# Mutating an antibody Fv against an Rrf2 family regulator

The antibody Fv covers a largely helical surface on an Rrf2 family transcriptional regulator from unclassified Candidatus Riflebacteria. Hydrophobic side chains lie among aspartates on this surface, and neighboring loops add polar groups.

Target sequence: MFMKISTRSRYGLRIMVELAQNAGKGLISAETIAKKQEISEKYIHLLVGPLISAGLVRAVRGAQGGYEIARSSDNISALDVIAAIEGKTEPAPCLGQKFTCSRETDCATQDLWKTLASAVDNVLADCTLTSLMYRHRSKQEAAITYQI

Starting Fv: VH: QVQLVQSGAEVKKPGASVKVSCKASGYTFTNYRIHWVRQAPGQGLEWMGTIHPKYDLTNYAQKFQGRVSMTRDTSTSTVYMELSSLRYEDTAVYYCARKRKPDNPESPFGIFSPLDYWGQGTLVTVSS VL: QSVLTQPASVSGSPGQSITISCTGTSSDVVFPDYVSWYQQHPGKAPKLMIYEVSKRPSGVSSRFSGSKSGNTASLTISGLQAEDEADYYCFSYANVLTAVFGGGTKLTVL

All structures and binding outcomes here are computed predictions, not measurements. Numbering is sequential along each chain, and antibody residues are marked heavy-chain or light-chain.

At the start, heavy-chain Tyr55 lies against target Leu79, Asp80 and Ala125, while heavy-chain Arg33 and Lys99 form salt bridges with target Asp126. Light-chain Val96 and Leu97 cover target Val123 and Ala119, respectively. Each candidate is made from the template, the best design so far.

## Heavy-chain P108Y + I111V

The modeled complex suggests that P108Y + I111V, in CDR-H3, does not change binding relative to the template. The backbone of heavy-chain Pro108 hydrogen-bonds to target Ser131, whereas tyrosine finds no lasting contact. Heavy-chain Pro102 now rests against that serine, perhaps compensating. Heavy-chain residue 111 only grazes target Val123 and Asp126 in either form. Neither mutation is kept.

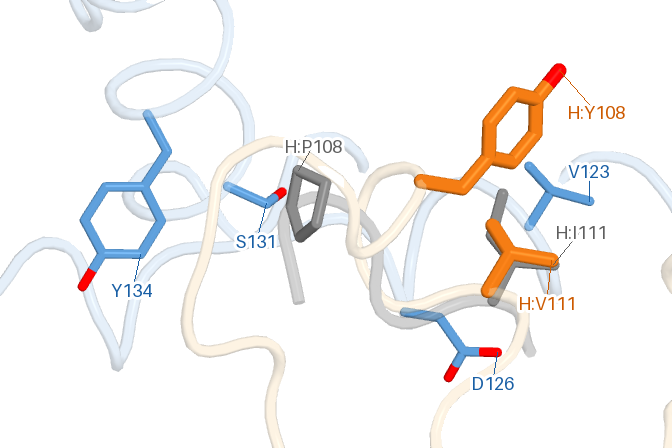
Heavy-chain P108Y + I111V, with old side chains in gray, new ones in orange, and target Val123, Asp126, Ser131 and Tyr134 in blue. In every panel, a dashed line is a polar contact in that particular model; a bond that most other predictions lack is treated as absent in the text.

## Heavy-chain Y55V + P105W

Following Y55V + P105W, the complex is predicted to be far less stable. In the template, heavy-chain Tyr55 of CDR-H2 hydrogen-bonds to target Ser77 and Asp80, and heavy-chain Pro105 of CDR-H3 sits against target Tyr134. The candidate cannot be placed reliably on the target. Valine lacks tyrosine's reach and hydroxyl, but the bulky tryptophan may also contribute. Both are discarded.

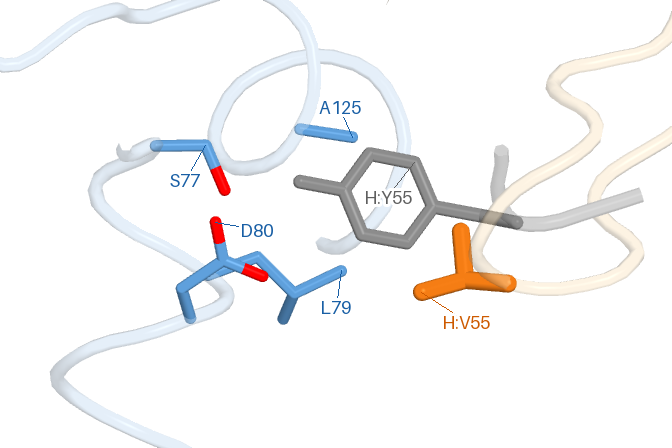
Heavy-chain Y55V beside target Ser77, Leu79, Asp80 and Ala125.

## Heavy-chain K54I

Here K54I, in CDR-H2, lowers predicted binding. Heavy-chain Lys54 forms a salt bridge with target Asp80 while lying near the like charge of target Arg71. Isoleucine makes no persistent contact, so the salt bridge appears to be worth more than any relief from repulsion. Lysine stays.

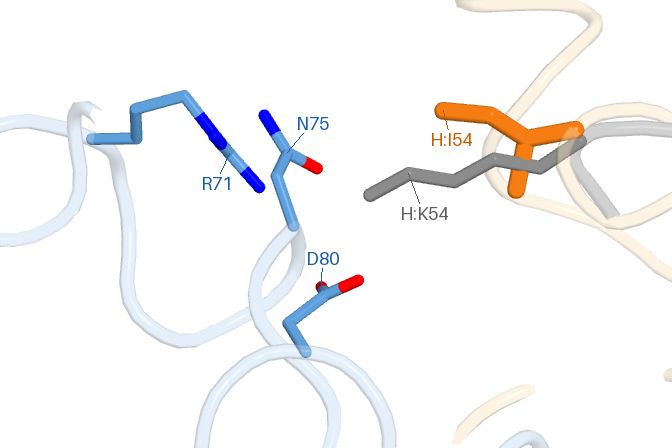
Heavy-chain K54I near target Arg71, Asn75 and Asp80.

## Heavy-chain H52F

The modeled complex suggests that H52F, in CDR-H2, tightens binding. Heavy-chain His52 only brushes target Ala125 and Asp126, whereas phenylalanine packs against the alanine. A larger, less polar ring probably suits the alanine's methyl group better. Heavy-chain Asn31 also gains packing against target Asn75. This candidate becomes the template.

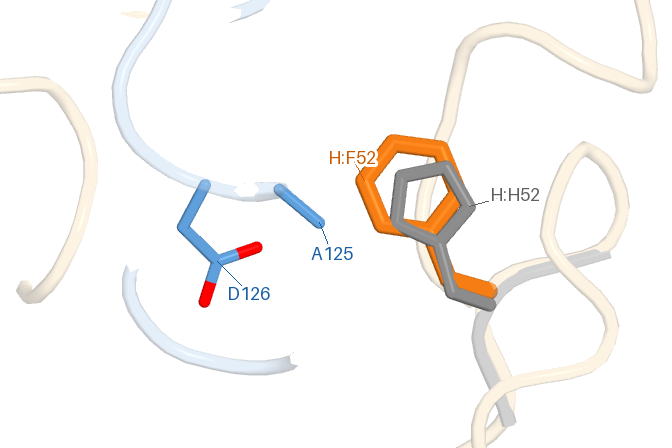
Heavy-chain H52F beside target Ala125 and Asp126.

## Heavy-chain N31S + light-chain A94L

Following N31S + A94L, the complex is predicted to be about equally stable. Serine at heavy-chain position 31, in CDR-H1, preserves the hydrogen bond to target Asn75 but gives up the packing. Light-chain residue 94, in CDR-L3, has no lasting target contact before or after. Elsewhere, light-chain Leu97 gains contact with target Asn122, and heavy-chain Phe109 loses a backbone hydrogen bond to target Ser131. The template is unchanged.

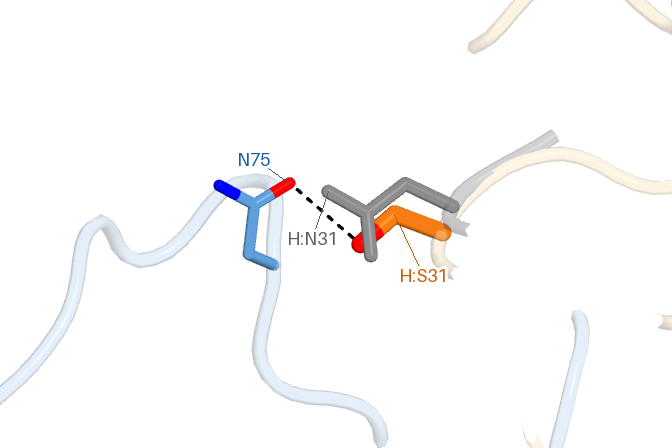
Heavy-chain N31S beside target Asn75.

## Heavy-chain P105T + S107V

Here P105T + S107V keeps predicted binding steady. Heavy-chain Thr105 loses the proline's contact with target Tyr134, which heavy-chain Asn104 takes up. Heavy-chain Val107 lies against target Arg135, which the serine scarcely reaches. CDR-H3 seems to redistribute its contacts without net benefit, and neither mutation is retained.

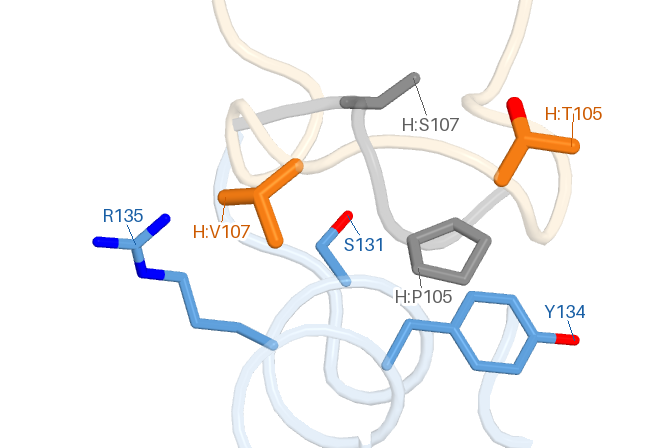
Heavy-chain P105T + S107V near target Ser131, Tyr134 and Arg135, with the old binder superimposed on the new pose.

## Heavy-chain L57F + N104D

The modeled complex suggests that L57F + N104D binds more tightly than the template. Heavy-chain Leu57, in CDR-H2, contacts target Asp121 and Asn122, and phenylalanine extends this coverage to target Leu79 and Ala125. Heavy-chain residue 104 only grazes target Tyr134 in either form.

The surroundings shift too. Heavy-chain Asn59 gains a hydrogen bond to target Asn122 and heavy-chain Ile111 settles against target Val123, while some hydrogen bonds elsewhere disappear. Broader hydrophobic packing is a plausible explanation, although neither mutation is tested alone. Both enter the template.

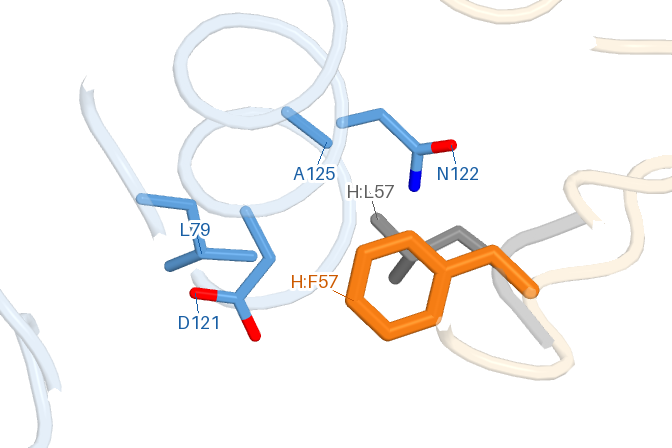
Heavy-chain L57F beside target Leu79, Asp121, Asn122 and Ala125.

## Heavy-chain F52M + G110N

Following F52M + G110N, the complex is predicted to be less stable. Heavy-chain Phe52 covers target Ala125 and Asp126 in the current template, but methionine only skims them. In CDR-H3, heavy-chain Asn110 loses the glycine's marginal contact with target Asp126. A flexible side chain may substitute poorly for the ring, though replacing glycine could also strain its loop. The pair is discarded.

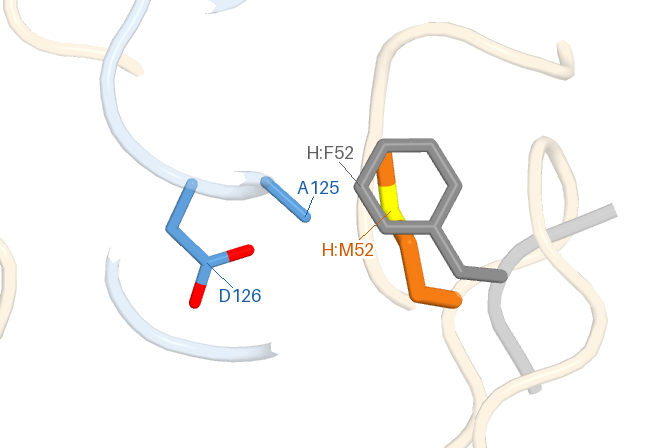
Heavy-chain F52M near target Ala125 and Asp126.

## Heavy-chain Y55Q + F57W

Here Y55Q + F57W sharply lowers predicted binding. Heavy-chain Gln55 loses the hydrogen bonds to target Ser77 and Asp80 and retains only a glancing contact with target Leu79. Heavy-chain Trp57 covers the same residues as phenylalanine. The contacts therefore point toward the missing tyrosine, without excluding a cost from tryptophan. The template stands.

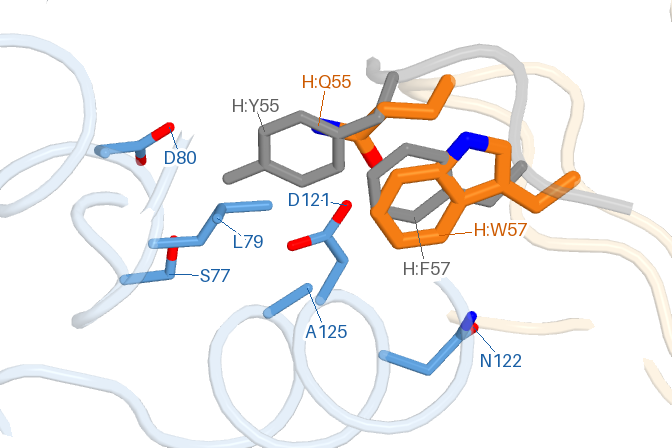
Heavy-chain Y55Q + F57W with target Ser77, Leu79, Asp80, Asp121, Asn122 and Ala125.

## Heavy-chain Y55L

Modeling suggests that Y55L greatly loosens binding. No dependable bound arrangement emerges, and this time the loss belongs to heavy-chain position 55 alone. Leucine is hydrophobic, but it has neither a flat ring to lay against target Leu79 and Ala125 nor a hydroxyl for target Ser77 and Asp80. Tyrosine stays.

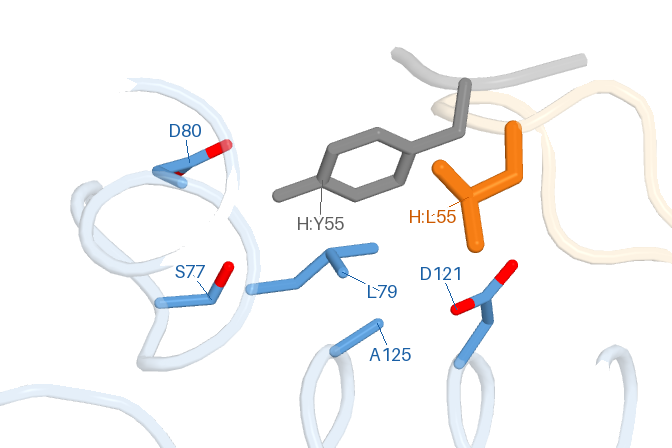
Heavy-chain Y55L near target Ser77, Leu79, Asp80 and Ala125.

## Heavy-chain T28N + N31T

Following T28N + N31T, in CDR-H1, the complex is predicted to be more stable. Heavy-chain Thr28 hardly reaches target Asn75, whereas the longer asparagine hydrogen-bonds to it. Heavy-chain Thr31 preserves both hydrogen bonding and packing with the same residue. Heavy-chain Lys101 also gains a hydrogen bond there, and heavy-chain Pro102 meets target Ser131.

An asparagine amide can both donate and accept hydrogen bonds, so fuller engagement of target Asn75 may explain the gain. The mutations' separate contributions are unknown, and both enter the template.

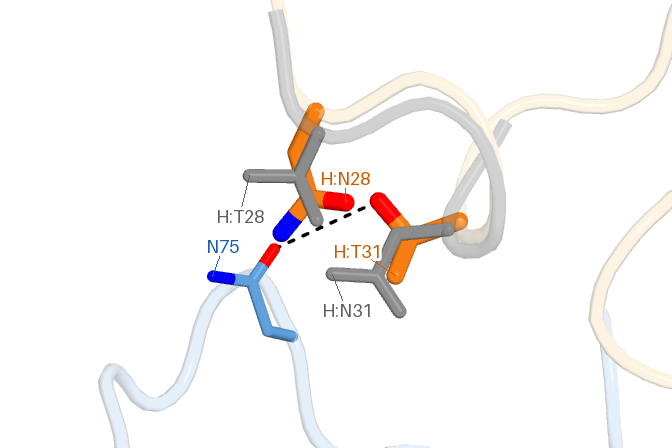
Heavy-chain T28N + N31T beside target Asn75.

## Heavy-chain F109Q + light-chain L97T

Here F109Q + L97T leaves predicted binding about level. Heavy-chain Phe109, in CDR-H3, lies against target Cys127, Leu132 and Arg135, while glutamine merely brushes target Ser131. Light-chain Thr97, in CDR-L3, keeps the leucine's contact with target Asn122 but loses target Ala119. The contacts do not explain why so much lost packing costs so little. Neither mutation is kept.

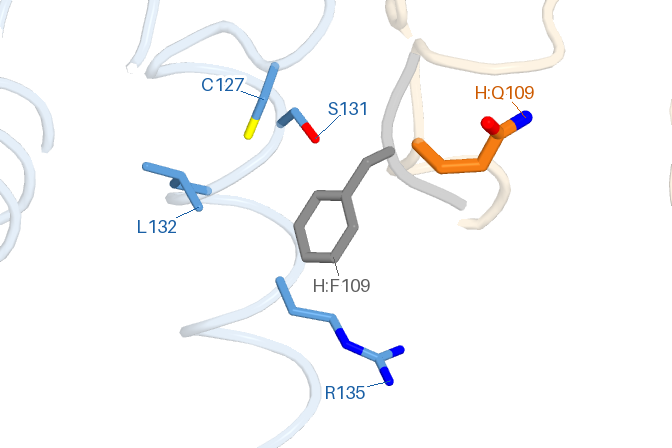
Heavy-chain F109Q near target Cys127, Ser131, Leu132 and Arg135.

## Heavy-chain F109D

The modeled complex suggests that F109D does not appreciably change binding. Heavy-chain Asp109 exchanges the ring's packing for a salt bridge with target Arg135. Because glutamine is also tolerated without such a bridge, the simplest inference is that this side chain contributes little. The template keeps phenylalanine.

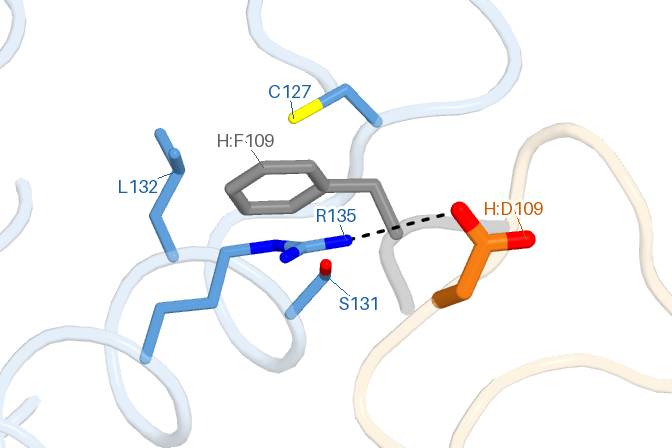
Heavy-chain F109D with target Cys127, Ser131, Leu132 and Arg135.

## Heavy-chain F52R + K54Y

Following F52R + K54Y, the complex is predicted to be far less stable, and its geometry is uncertain. The pair removes both the ring of heavy-chain Phe52, which covers target Ala125, and the charge of heavy-chain Lys54, which pairs with target Asp80. That lysine also hydrogen-bonds to the backbone of target Asn75 in the template. Either loss could contribute, and both mutations are discarded.

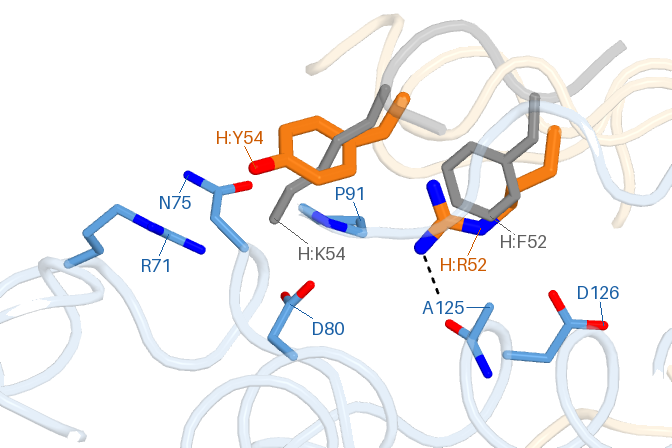
Heavy-chain F52R + K54Y near target Arg71, Asn75, Asp80, Ala125 and Asp126.

## Heavy-chain Y55I

Here Y55I greatly lowers predicted binding. As with leucine, the Fv finds no reliable placement. The branched aliphatic side chain cannot reproduce tyrosine's hydrogen bonds to target Ser77 and Asp80, and it probably fits differently against target Leu79 and Ala125. The template is retained.

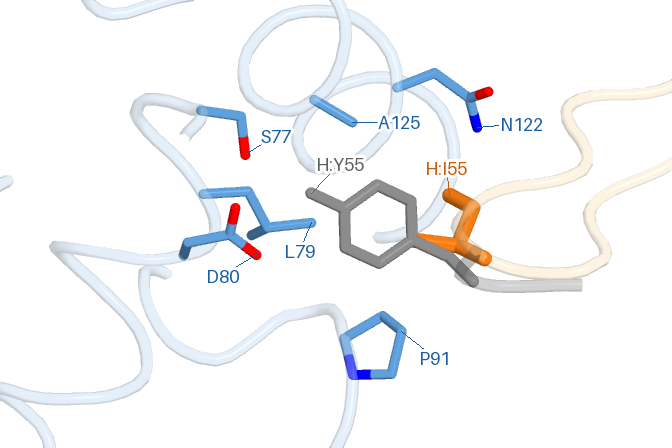
Heavy-chain Y55I beside target Ser77, Leu79, Asp80 and Ala125.

## The resulting design and what the target favors

The best design carries heavy-chain T28N + N31T + H52F + L57F + N104D and an unchanged light chain. It is predicted to bind far better than the starting Fv, with a confidently modeled interface.

Final Fv: VH: QVQLVQSGAEVKKPGASVKVSCKASGYNFTTYRIHWVRQAPGQGLEWMGTIFPKYDFTNYAQKFQGRVSMTRDTSTSTVYMELSSLRYEDTAVYYCARKRKPDDPESPFGIFSPLDYWGQGTLVTVSS VL: QSVLTQPASVSGSPGQSITISCTGTSSDVVFPDYVSWYQQHPGKAPKLMIYEVSKRPSGVSSRFSGSKSGNTASLTISGLQAEDEADYYCFSYANVLTAVFGGGTKLTVL

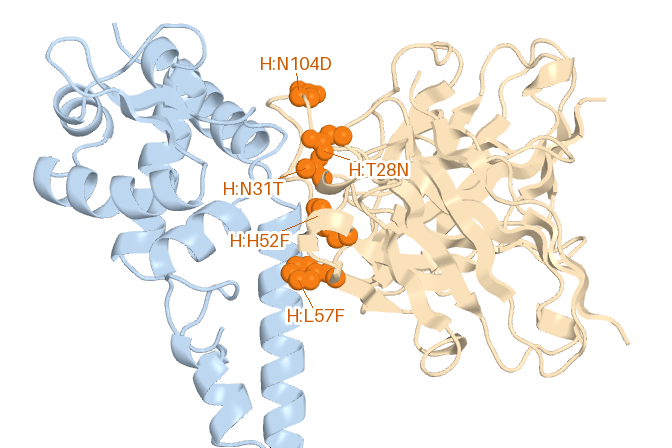
The whole final complex, with the target in pale blue, the Fv in pale orange and side chains that differ from the start as orange spheres.

The predictions favor an aromatic CDR-H2 over target Leu79 and Ala125. This means phenylalanine at heavy-chain position 52, probably also at 57, and above all tyrosine at 55, which combines packing with hydrogen bonds to target Ser77 and Asp80.

Around this center, they favor complementary charges and polar groups. Heavy-chain Lys54 pairs with target Asp80, and heavy-chain Asn28 and Thr31 together engage target Asn75. Heavy-chain Arg33 and Lys99 pair with target Asp126, although no mutation tests their importance.

Heavy-chain positions 105, 107, 108, 109 and 111 and light-chain positions 94 and 97 tolerate some substitutions without predicted gain. The changes to avoid are aliphatic replacements of heavy-chain Tyr55 and loss of the charge at heavy-chain Lys54. On the weaker evidence of paired mutations, the predictions also disfavor glutamine at heavy-chain position 55 and flexible, nonaromatic side chains at heavy-chain position 52.